Editing a nanobody against a GNAT family acetyltransferase

The target is an acetyltransferase (GNAT) family protein, or one domain of it: MELIELQDEDLSKFKMLLQESFQYGYENVYGKCEELILPEKDIDECLKKENSNAYVMKNDDSILGGVIVETNEKTQHNHLDFLFVSTSSQNKGIGQKIWEEIETLYPNTKIWETCTPYFDKRNIHFYVNKLGFHIVEFLNEKNPEPDWDKDHPMRDEEMFRFEKVMK

The binder, a nanobody numbered sequentially along its chain, starts as: EVQLVESGGGVVQPGGSLRLSCAASGFTIRFFPMYWYRQAAGIERELIATITFDGSTSYVDSVKGRFTISRDNSENTMYLQMNSLRAEDTGLYYCARSLINRPDIGYWGQGTLVTVSS

Modelled complex:
Amino acid sequence: MELIELQDEDLSKFKMLLQESFQYGYENVYGKCEELILPEKDIDECLKKENSNAYVMKNDDSILGGVIVETNEKTQHNHLDFLFVSTSSQNKGIGQKIWEEIETLYPNTKIWETCTPYFDKRNIHFYVNKLGFHIVEFLNEKNPEPDWDKDHPMRDEEMFRFEKVMK
Amino acid sequence: EVQLVESGGGVVQPGGSLRLSCAASGFTIRFFPMYWYRQAAGIERELIATITFDGSTSYVDSVKGRFTISRDNSENTMYLQMNSLRAEDTGLYYCARSLINRPDIGYWGQGTLVTVSS
């Protein structure tokens, strides 16, 4: 079982599994829905960024989970865009193993950052209690994203911003 | 493909009303906060109204009490009801949403023009 770079032949399956994981997480909180929560286009927007890197954790030909990160080589302030575990792989420590391997792959990172909506209790628990991130901001109307002013989307979006300071 | 298409703009006299529509495709609007922005000539876009996941709304002070944001989830469409229009409301009106996990990345429509003049 090894974390490898996402290859073109795995891309469609990667996106489908990421969408399924997101759907499963939402449905566990809010009940089953027919509509797709995470559009494929949103994943594509993350993947096409210049400093985006995507990885899969595979066992033989089975994808167990995956991760998308965005790096800044000048600042070493890096971002975790998505981390997912296949719904069939359930709570077997796969997500934590993926993250530990990412930290090893980027040993010069000074700070890892990620965001999640305030209602996503599973991600909050996972980032804080399993991965060692700390909540550093609650983004809302009174504390908007620092790089945003009144003309950007998400001004009233309620999200937690997390950091993990590396040594 | 994610698309946002605004409509309903036009020319109206001061004190008049308009209703703008934002038709969404490629995603389901009820899962995302949605926004209305406006841009007058020569200035930056201004966020004027927001509707969140649970239907809560907020407004900038200059439009509060005059504008109402709403959505029809069955039609996958967001609206902006604009009443008591003023000359300073003239501008290009956009709808927008951001990515669910990246609040700094967003999708925008092409805009619909509102002109308030006598």

All structures and changes in binding described here come from computation, not experiment.

Step 1 applies F31M+Y107F to the starting design, the first baseline, and predicted affinity falls sharply. In CDR1, F31 rests against target Y26, E35 and I37, while Y107 in CDR3 lies along target K41 and E45 and hydrogen bonds to D42. The variant cannot be placed reliably on the target. Losing either the ring at 31 or the hydroxyl at 107 could be responsible.

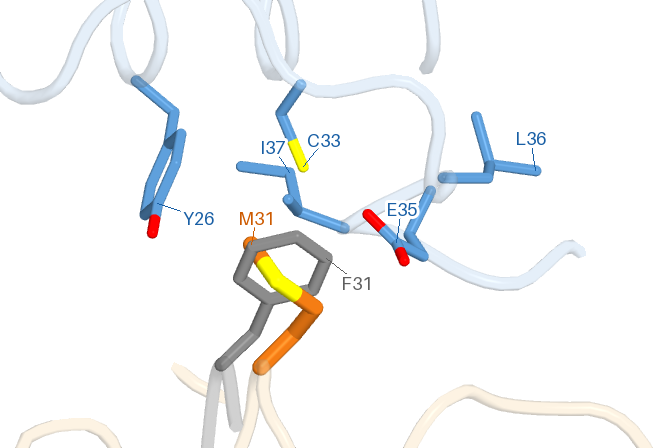
F31M near target Y26, E35 and I37, with the old side chain gray, the new one orange and target residues blue. Each close-up shows one of several predicted models, with close polar atoms joined by dashes; the discussion ignores those that don't recur across predictions.

Step 2, R30H+I105T, is inferior by the score. In CDR3, T105 hydrogen bonds to target K49, which isoleucine only leaned against, but H30 in CDR1 gives up the arginine's salt bridge to target E35. Histidine is shorter and mostly uncharged, and the new bond may not make up for that loss.

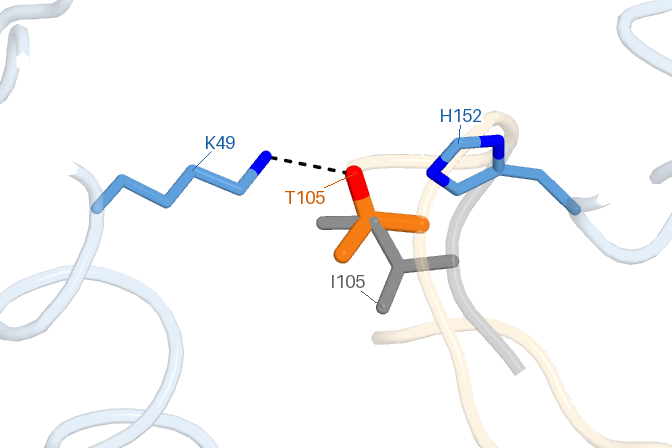
I105T beside target K49 and H152.

With S98K in step 3, predicted affinity rises. The CDR3 serine only grazes target P153 and M154, whereas the long, positive lysine forms a salt bridge with target D156, the likely source of the gain. The binder also shifts: Y35 replaces T50 as a hydrogen bond partner of target D156, and the F31 backbone bonds to target Y118. This variant becomes the baseline.

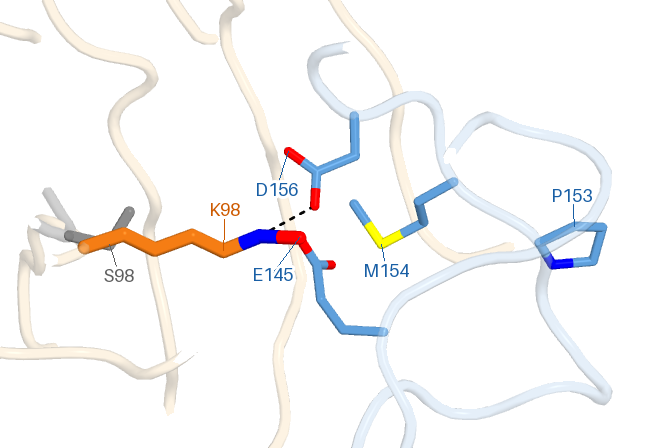
S98K with target E145, P153, M154 and D156.

In step 4, F27H+R97I is predicted to destabilize the complex severely. In the baseline, F27 in CDR1 sits against target P39, and R97 in CDR3 forms a salt bridge with target D42. No dependable model of the variant complex emerges, but isoleucine cannot pair with an acid, which is one plausible cause.

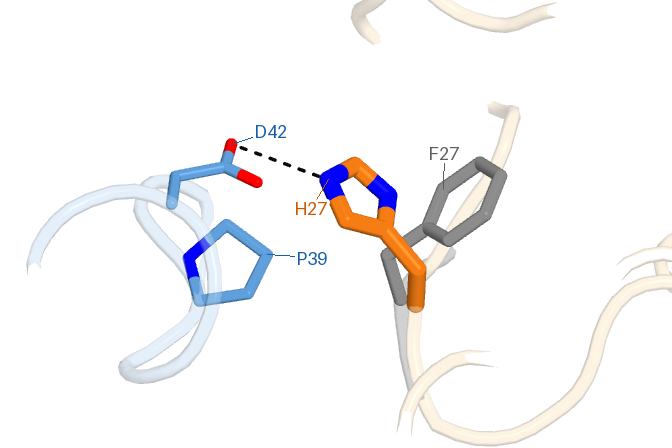
F27H next to target P39 and D42.

Step 5 tries T50I+R97G, and predicted affinity is far lower. T50 in CDR2 now just brushes target M154 and R155, while glycine at 97 removes the charge facing target D42. The variant's placement is again uncertain. Suspicion falls on the loss of R97, common to both steps, although neither isolates it.

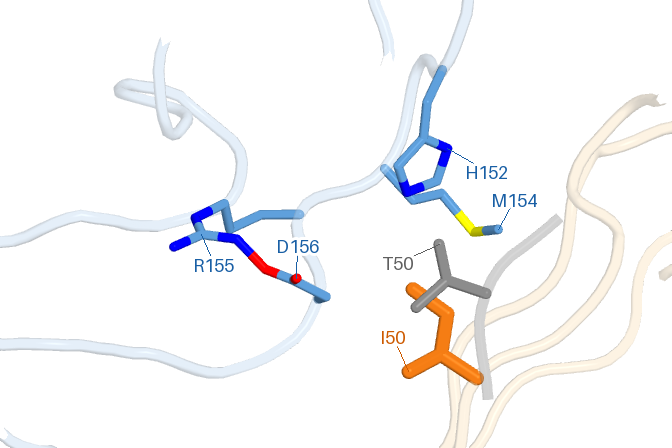
T50I among target H152, M154, R155 and D156.

Y59W, in step 6, leaves predicted affinity about the same. This CDR2 tyrosine hardly reaches target P153 and M154, and tryptophan finds no lasting contact. A larger ring seems to offer little at the rim of the interface, and the baseline keeps Y59.

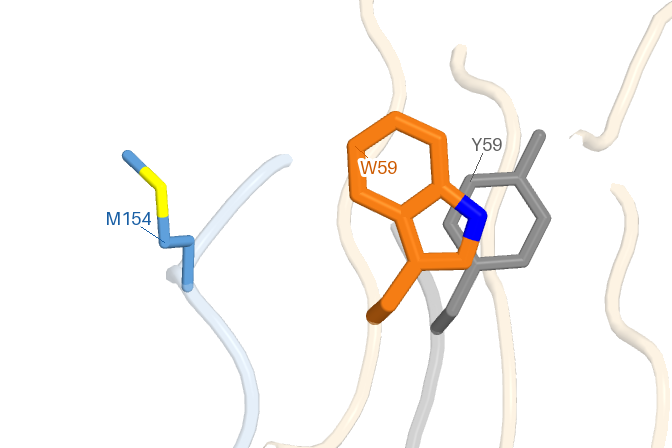
Y59W near target M154.

Step 7, F31I+Y35R, is markedly inferior by the score. Both edits lie in CDR1. I31 still touches target C33, E35 and I37 but loses Y26, L36 and the backbone bond to Y118. R35 turns a hydrogen bond with target D156 into a salt bridge, while binder K98 loses its own bridge to that residue. The two positive side chains may be competing for one acid.

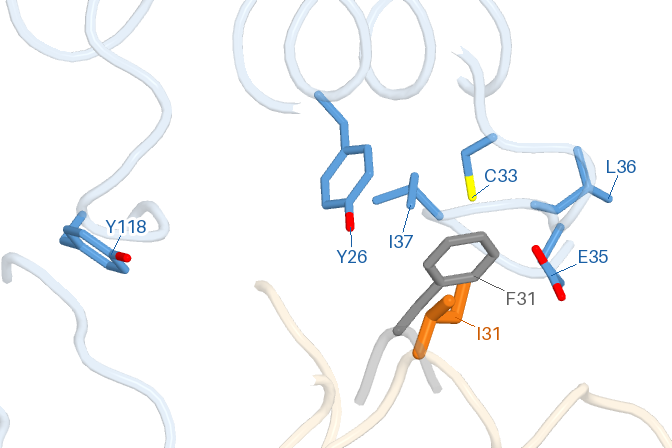
F31I with target Y26, C33, E35, L36, I37 and Y118.

Predicted affinity falls steeply with R30H+K98V in step 8. The edits remove the charges behind two salt bridges, from R30 to target E35 and from K98 to target D156. The variant has no trustworthy binding geometry, but the result fits a need for positive partners opposite these acids.

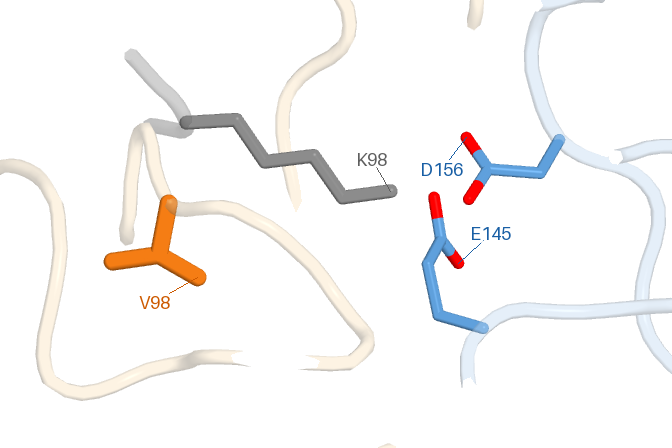
K98V near target E145 and D156, with the variant overlaid on the baseline's pose.

Step 9 introduces F27G+F53W, and predicted affinity is essentially unchanged. In CDR2, W53 keeps the phenylalanine's contacts with target Y30 and Y118, reaches F119 and hydrogen bonds to Y118. However, G27 nearly lets go of target P39, the binder shifts, and R30 loses its bridge to target E35. Gains and losses may cancel, and neither edit is kept.

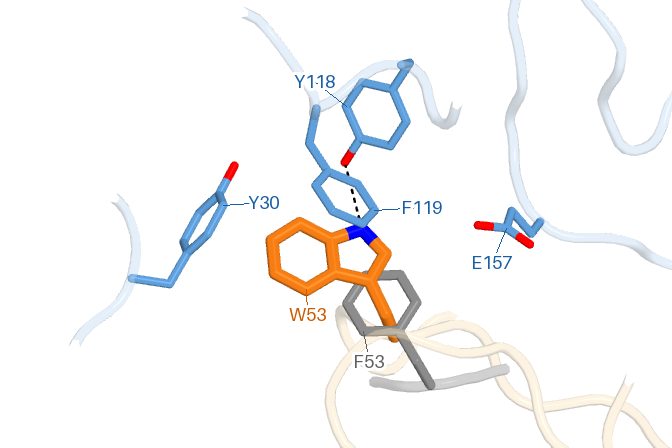
F53W beside target Y30, Y118, F119 and E157.

In step 10, R97W+I100W is predicted to destabilize the complex greatly. Baseline I100, in CDR3, nestles among target F22, F82 and F119. Tryptophan might be too bulky there, but the variant yields no reliable complex to inspect. Losing the bridge from R97 to target D42 could be enough by itself.

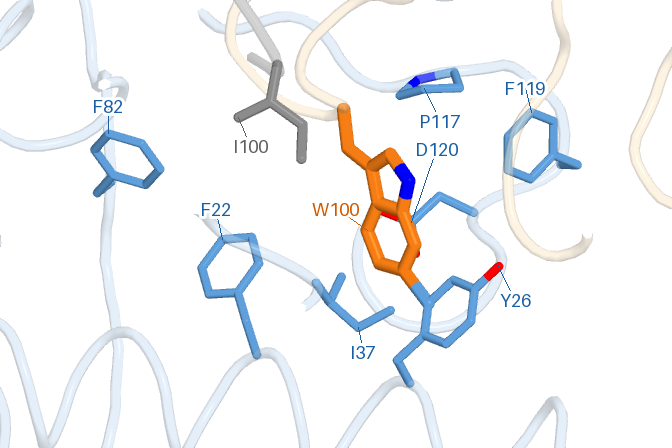
I100W among target F22, Y26, I37, F82 and F119.

Step 11, P33A+D104E, is superior by the score. In CDR1, A33 stays against target E157 and adds a backbone hydrogen bond to it. Unlike proline, alanine has a backbone NH and no constraining ring, which may explain the benefit. Position 104 in CDR3 makes no persistent contact with either side chain, so its contribution is unclear. Both edits enter the baseline.

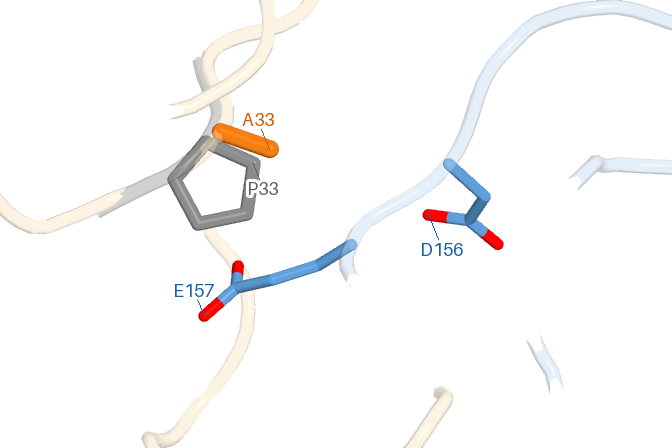
P33A alongside target D156 and E157.

For L99Y+N101D in step 12, predicted affinity is lower. Within CDR3, Y99 loses the leucine's contacts with target D42 and E45. N101 hydrogen bonds to the backbone of target D81, whereas D101, though still touching target F82, loses that bond and brings a negative charge close to the acid. Lost packing and repulsion could both contribute.

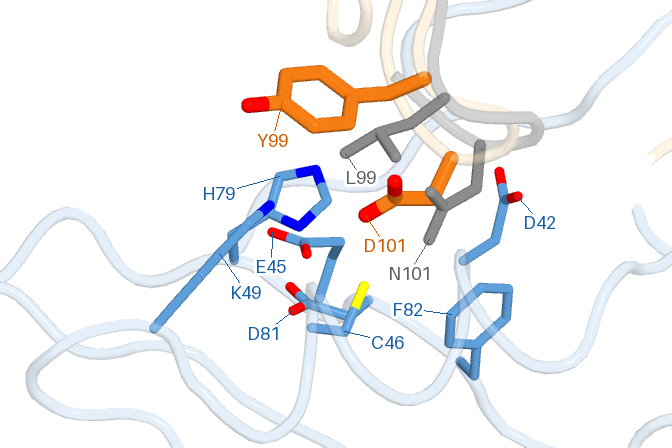
L99Y+N101D with target D42, E45, D81 and F82.

Step 13 makes F53Y+N101I, and predicted affinity holds roughly level. I101 trades the bond to target D81 for wider packing against C46, H79, D81 and F82, plus a backbone bond to H79. Meanwhile Y53 loses target Y30, and binder I100 loses target F22, L38 and its backbone bond to D42. The larger residue at 101 may gain at its neighbor's expense. The baseline stands.

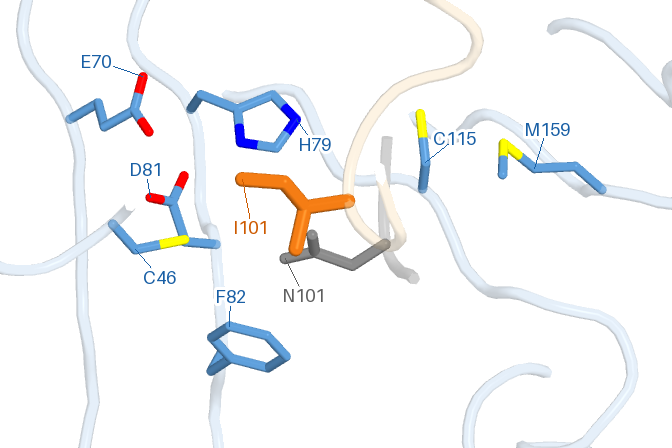
N101I near target C46, H79, D81 and F82.

Y35N alone, in step 14, gives a much lower predicted affinity. The tyrosine hydrogen bonds to target D156, while asparagine, although polar, appears too short to hold any contact. Binder F31 and F53 also lose their links to target Y118, and S58 parts from target M154, suggesting that Y35 helps seat the surrounding loops.

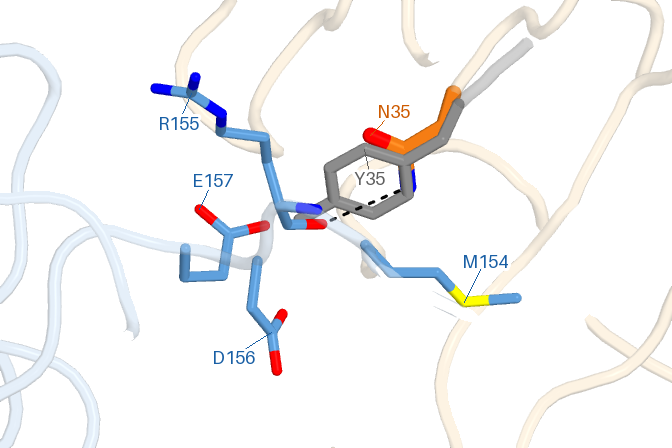
Y35N facing target M154, R155, D156 and E157.

Step 15, F31I+Y59M, is far inferior by the score. I31 retains target Y26 and I37 but loses C33, E35, L36 and the backbone bond to Y118. Position 59 only skims target M154 before and after, so the missing ring at 31 is the likelier cause.

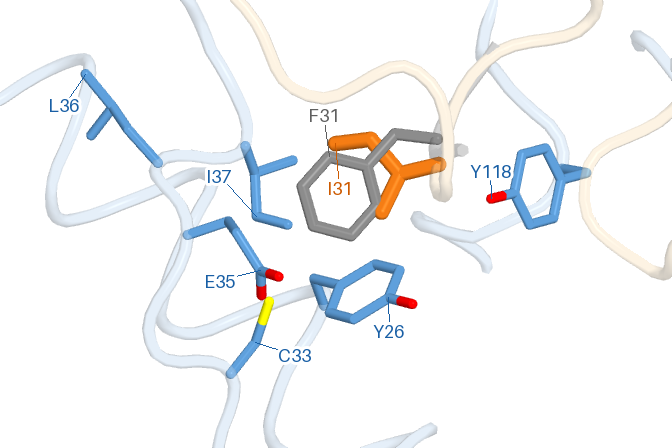
F31I against target Y26, C33, E35, L36, I37 and Y118.

In step 16, I100F+N101G is predicted to stabilize the complex. F100 keeps the isoleucine's contacts with target F22, I37, L38, F82 and F119 and its backbone bond to D42, and now also presses against D42. G101 surrenders the bond to target D81 and the contact with F82, lightly touching C115, P117 and M159 instead. A phenyl ring plausibly suits this aromatic pocket, and glycine may give it room to settle, but their effects cannot be separated. Both edits are kept.

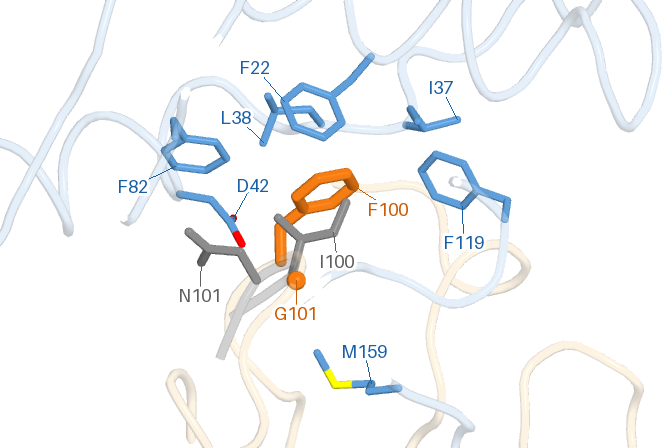
I100F+N101G with target F22, I37, L38, D42, F82, F119 and M159.

The best design overall carries P33A+S98K+I100F+N101G+D104E, and its predicted affinity is far higher than that of the start, with a confidently modelled interface. Its sequence is: EVQLVESGGGVVQPGGSLRLSCAASGFTIRFFAMYWYRQAAGIERELIATITFDGSTSYVDSVKGRFTISRDNSENTMYLQMNSLRAEDTGLYYCARKLFGRPEIGYWGQGTLVTVSS

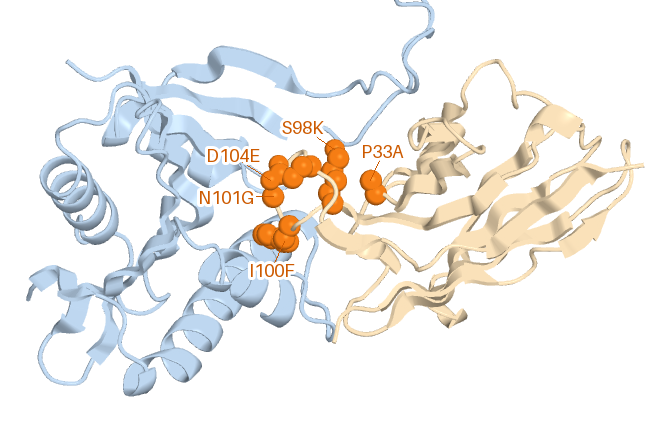
The final complex, with the target pale blue, the binder pale orange and side chains that differ from the start as orange spheres.

Against this target, the predictions favor long, positive side chains opposite the acids: R97 for target D42, K98 for target D156 and, less certainly, R30 for target E35. Binder R102 also bridges target E70 and D81, though no edit tests it. Tyrosines supply further hydrogen bonds, from Y35 to target D156 and from Y107 to target D42, with the clearest evidence at 35.

For the hydrophobic surfaces, the predictions favor phenylalanine at 31, against target Y26 and I37, and at 100, among target F22, F82 and F119, the latter paired with glycine at 101. Alanine at 33, beside target E157, is favored in combination with E104. Binder positions 27, 53 and 59 appear more tolerant. The changes to avoid, bearing in mind that most come paired with another edit, are replacing F31 or R97, shortening Y35 or making it positive, removing the charge at 98, and placing an acid at 101 next to target D81.